Designing a minibinder for a ChrR-like cupin protein

The target is a ChrR-like cupin domain-containing protein from Hyphomicrobiales.

Target sequence: MADIACSDDSAAPAAPNRTAGMAFPIDPGTGKEHREFFEIDEVDGWVEVAPGIEAKVLAGSIDEAARKGHLNRLVRWAPHARIDEVKVHDFYEEVFVARGSLIVAAQTPPHTPETFNAPSFACRPPGALHGPFQAGPDGCLLFETQFYL

Starting binder, the first incumbent: SDDSAAAREGEGPEERLERRKQRMRRQAAVLIRVFLRNGAPVEDFLEQAKLLLDNNGMSEDDQEELLAEFKKAFLEEKAARQ

All structures and binding effects here come from computation rather than measurement.

1. Might the variant with binder edits Q48M and L51K be expected to bind the target more poorly? Prediction: No; binding should be similar. In helix 2, methionine 48 settles against target L129, which glutamine only grazes, while lysine 51 gives up faint contacts with target Q107 and T108. Binder R23 also loses its salt bridge to target E85. The changes may offset one another, and the incumbent stays.

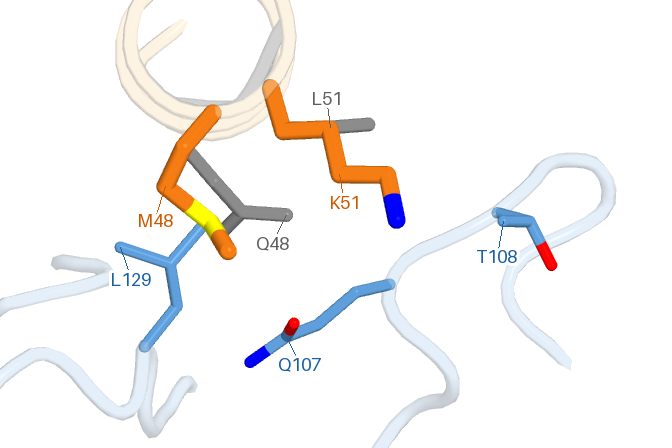
Q48M and L51K, with old side chains in gray, new ones in orange, and target Q107, T108 and L129 in blue. Dashes in these pictures mark polar contacts in a single prediction; the discussion ignores those that don't recur across predictions.

2. Does A5N raise predicted binding? Prediction: It doesn't; binding is flat. This loop residue still rests against target E85 and adds a hydrogen bond to it through the binder's backbone, but the salt bridge from binder R23 disappears. One polar contact may simply replace another. The edit is dropped.

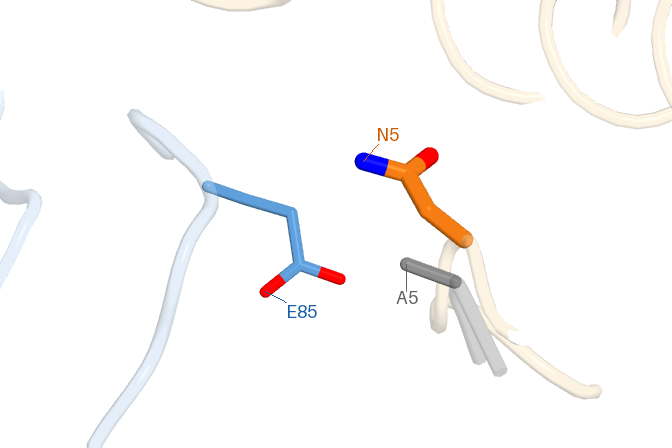
A5N beside target E85.

3. If we swap in Q27T, does the modelled binder hold onto the target any differently? Prediction: Yes, it loses hold. Glutamine in helix 1 lies against target V88 and hydrogen-bonds to its backbone. The threonine variant cannot be placed reliably, leaving no contacts to compare. Perhaps a side chain that branches so near the helix backbone fits poorly here. Q27 stays.

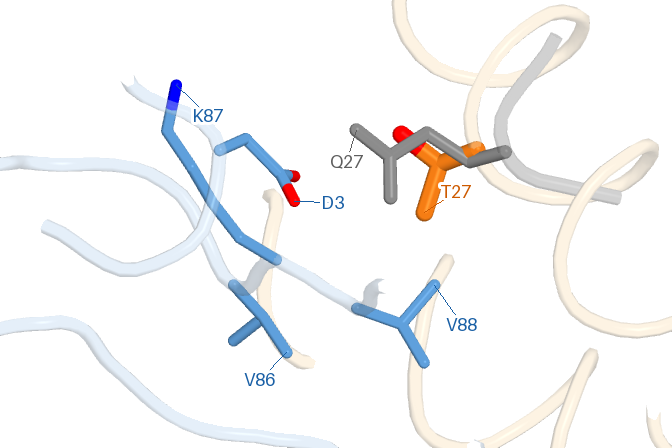
Q27T with target V86, K87 and V88.

4. Assuming the L52I variant were built, would we expect it to beat the incumbent at binding? Prediction: Probably not; they'd be even. Isoleucine in helix 2 keeps leucine's contact with target L129 and reaches target V88. Binder Q48 and N56 gain packing, while binder L31 parts from target G127. The site seems to tolerate a reshaped hydrophobic side chain of equal size, but L52 is retained.

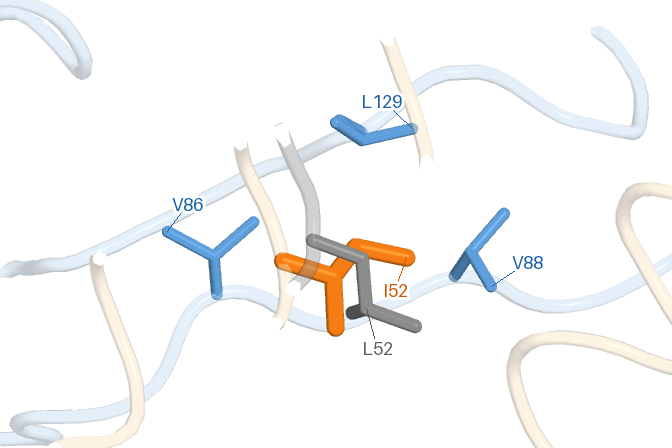
L52I among target V86, V88 and L129.

5. Is the variant with L31Q and N56E predicted to strengthen or weaken binding? Prediction: To weaken it greatly. In the incumbent, L31 in helix 1 touches target V88 and G127, and N56 in helix 2 hydrogen-bonds to the backbone of target V86. The variant has no trustworthy bound arrangement. Glutamine makes a nonpolar contact polar, and glutamate lacks asparagine's hydrogen-bond donor, so either could be responsible. Both are discarded.

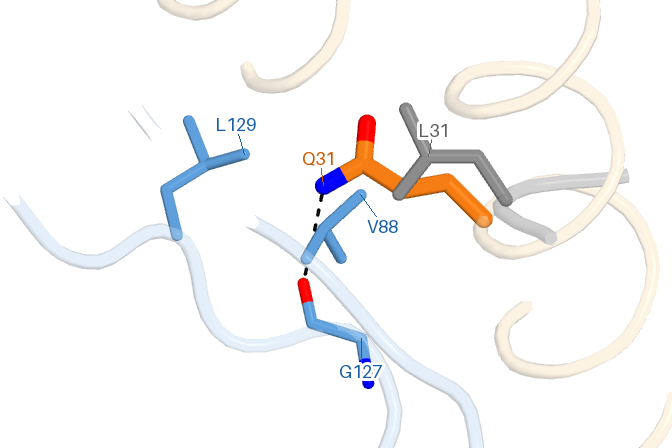
L31Q near target V88, G127 and L129.

6. Relative to the incumbent, is V34Y modelled as a tighter or a looser binder? Prediction: Looser. Valine and tyrosine both sit against target loop residues P126 and G127, so the contacts don't explain the difference. An aromatic ring may be too bulky where helix 1 meets this loop. V34 stays.

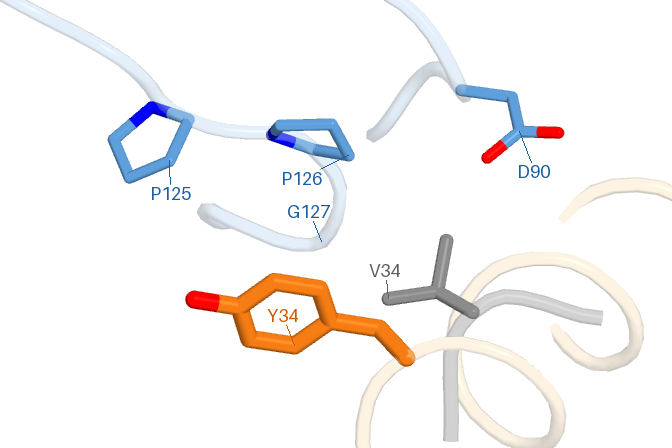
V34Y facing target P126 and G127.

7. Might the L52W variant be expected to bind more poorly? Prediction: Yes, poorer binding is expected. Tryptophan keeps target L129, adds target V86 and V88, and hydrogen-bonds to the V86 backbone. Its neighbors gain some contacts, but binder L31 and N55 lose their packing against target G127 and Q107, respectively. The large ring plausibly disturbs the surrounding fit, and leucine remains.

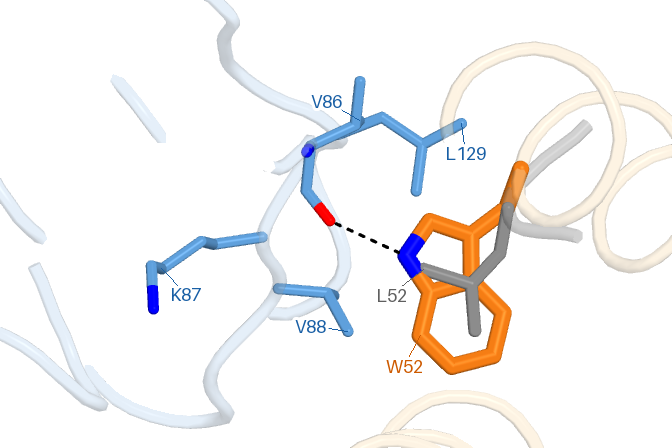
L52W with target V86, V88 and L129.

8. Can you say whether N55L raises predicted binding? Prediction: It does. Asparagine in helix 2 touches target V86 and Q107 and hydrogen-bonds to the Q107 backbone. Leucine gives up that bond but keeps both neighbors, suggesting that nonpolar surface beside the target's valine is worth more than the polar link. This variant becomes the incumbent.

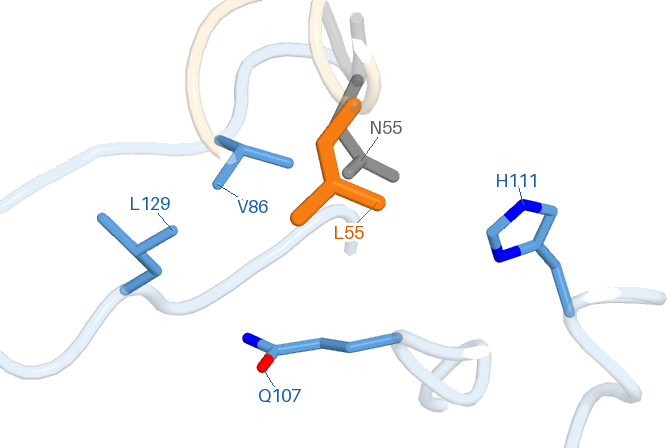
N55L beside target V86 and Q107.

9. If we swap in V34M and L55S, does the modelled binder hold on any differently? Prediction: Yes, it loses much of its hold. Methionine 34 retains target P126 and G127 but loses the contact valine now makes with target D90. Serine 55 touches target V86 but no longer Q107. A small polar residue may cover that patch poorly, although the two effects cannot be separated. Neither edit is kept.

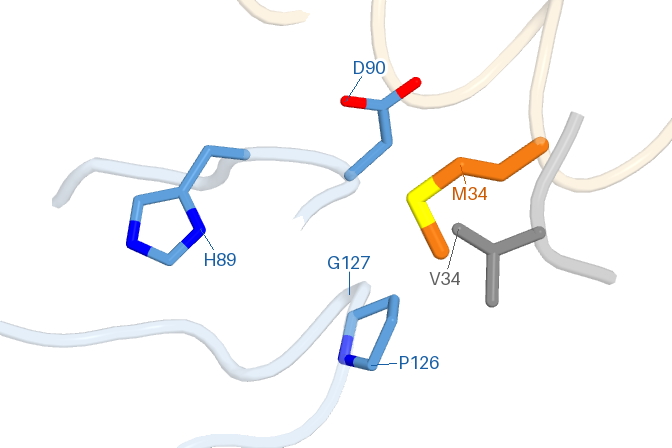
V34M with target D90, P126 and G127.

10. Assuming the L55E variant were built, would it be expected to outbind the incumbent? Prediction: Probably not; it would fall short. Glutamate keeps leucine's contact with target V86 and loses the one with target Q107. Drawing a charge out of water to sit beside valine is probably costly, which fits a preference for nonpolar side chains here. L55 stays.

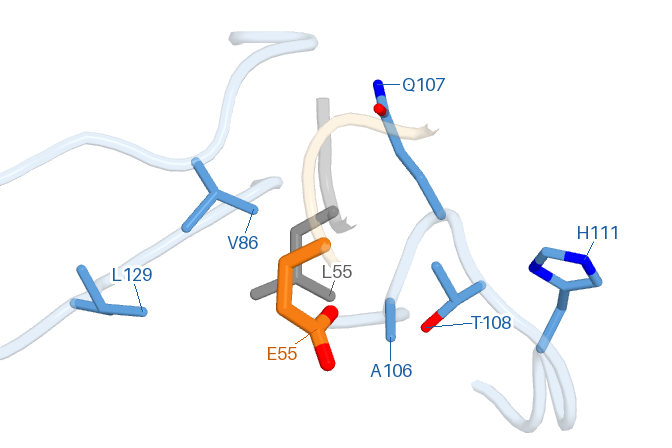
L55E near target V86, Q107 and H111.

11. Is the L52V variant predicted to strengthen or weaken binding? Prediction: To weaken it. Both side chains touch target L129, so no lost partner accounts for the result. Valine is one carbon smaller and may fill the space less well. With isoleucine tolerated and tryptophan disfavored, intermediate size appears to suit this position. The incumbent stands.

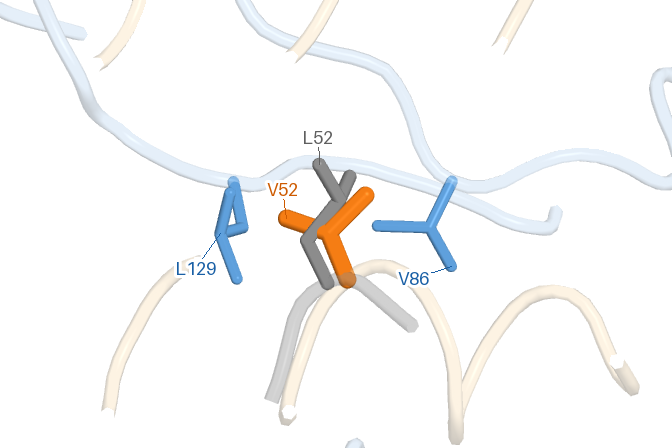
L52V beside target V86 and L129.

12. Relative to the incumbent, is the variant with R23A and L31M computed to bind more tightly or more loosely? Prediction: More loosely. In helix 1, alanine 23 forfeits arginine's packing and salt bridge with target E85, while methionine 31 keeps target V88 but loses G127. Each of those residues has lost a contact in earlier variants without a net penalty, so neither edit can be singled out. Both are dropped.

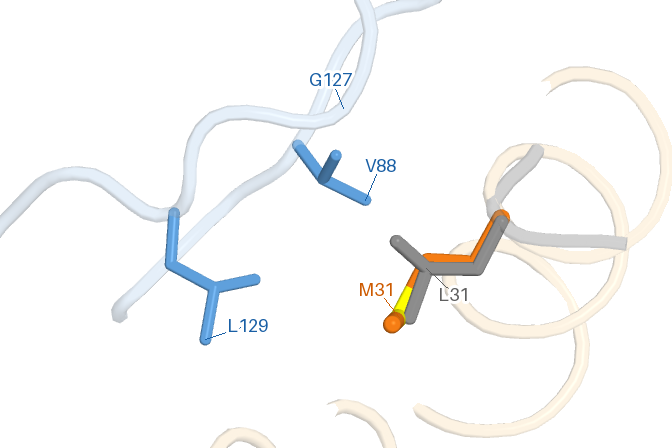
L31M with target V88, G127 and L129.

13. Might the Q27G variant be expected to bind more poorly? Prediction: No; binding should be similar. Glutamine lies against target K87 and V88 and bonds to the V88 backbone, whereas glycine only brushes V88. Glutamine's contacts therefore seem to add little, and threonine's penalty probably reflects something other than their loss. The incumbent is unchanged.

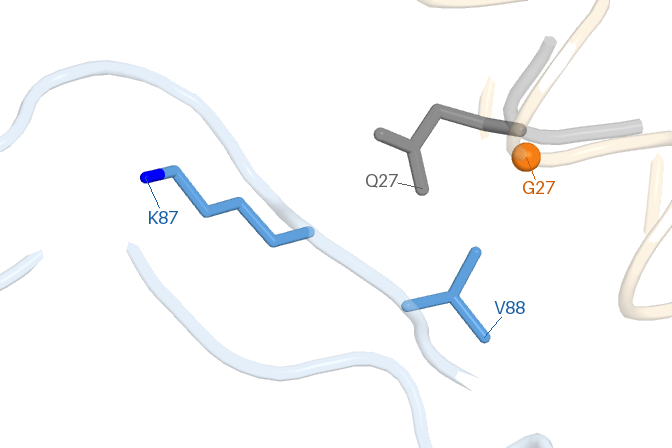
Q27G beside target K87 and V88.

14. Does Q27R raise predicted binding? Prediction: It does, by a large margin. Arginine still touches target K87 and V88, but also reaches target E85 to form a salt bridge, and its hydrogen bond goes to the backbone of target V86 instead of V88. Its length and positive charge apparently outweigh both the nearby positive charge of K87 and binder L31's lost contact with V88. Q27R joins N55L in the incumbent.

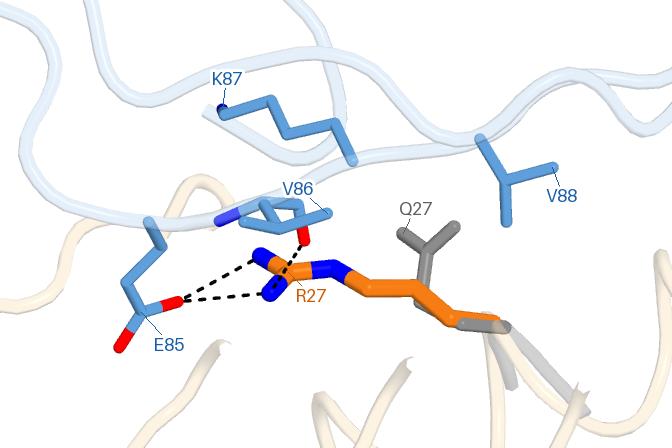
Q27R along target E85, V86, K87 and V88.

15. If we swap in D3L and V30F, does the modelled hold on the target change? Prediction: Yes, it loosens. Binder loop position 3 loses its contact with target M1. In helix 1, phenylalanine 30 keeps target H89 and D90 but trades V88 for E64, while binder L31 regains target V88. The ring may suit valine's niche poorly, though the loop edit could also matter. Neither is carried forward.

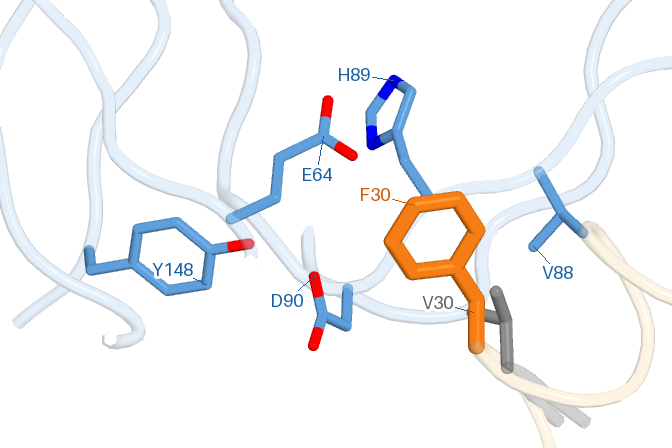
V30F among target E64, V88, H89 and D90.

16. Assuming the variant with R20K and D54E were built, would we expect it to beat the incumbent at binding? Prediction: Most likely, yes. Position 20 in helix 1 only skims target E85 with either residue, and position 54 in helix 2 has no lasting target contact before or after. Both edits preserve charge, and the contacts don't explain the gain. Glutamate may stabilize the helix better than aspartate, but neither edit is tested alone. Both are kept.

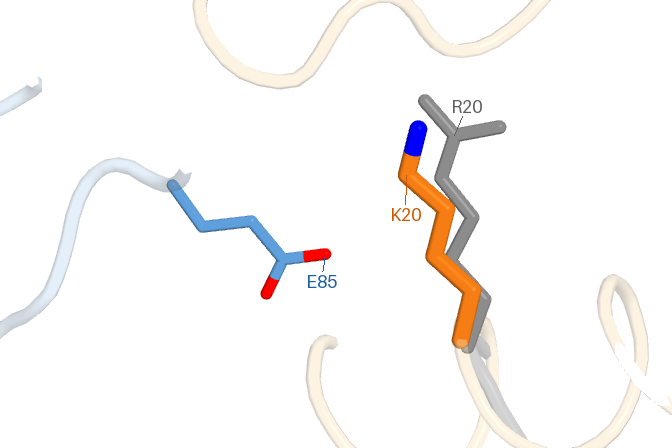
R20K near target E85.

The best design carries R20K, Q27R, D54E and N55L. It is predicted to bind far better than the starting binder, with a confidently modelled interface.

Final sequence: SDDSAAAREGEGPEERLERKKQRMRRRAAVLIRVFLRNGAPVEDFLEQAKLLLELNGMSEDDQEELLAEFKKAFLEEKAARQ

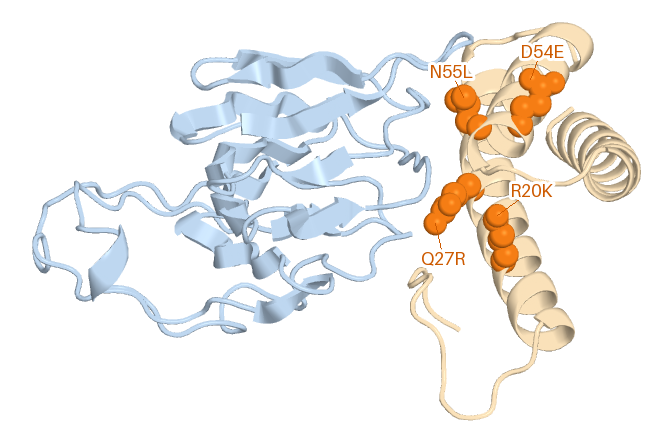
The final complex, with the target in pale blue, the binder in pale orange, and side chains that differ from the start as orange spheres.

What, then, does this target want from a binder? The predictions favor two helices laid against its loops, chiefly target E85 to D90 and P126 to L129. The clearest preferences are for arginine at binder position 27, reaching target E85 and the V86 backbone, and leucine at binder position 55, against target V86 and Q107. Binder position 52 does best with a medium hydrophobic residue, leucine or isoleucine, on target L129, and position 34 with compact valine on target P126 and G127. Binder R23, V30, L31 and N56 also line the interface and seem worth keeping, as does the peripheral K20 and E54 pair, though that evidence comes only from combined edits.

The predictions disfavor large aromatics at binder positions 34 and 52, valine at 52, threonine at 27 and glutamate at 55. They appear to reward suitable size and charge more reliably than an extra contact or hydrogen bond.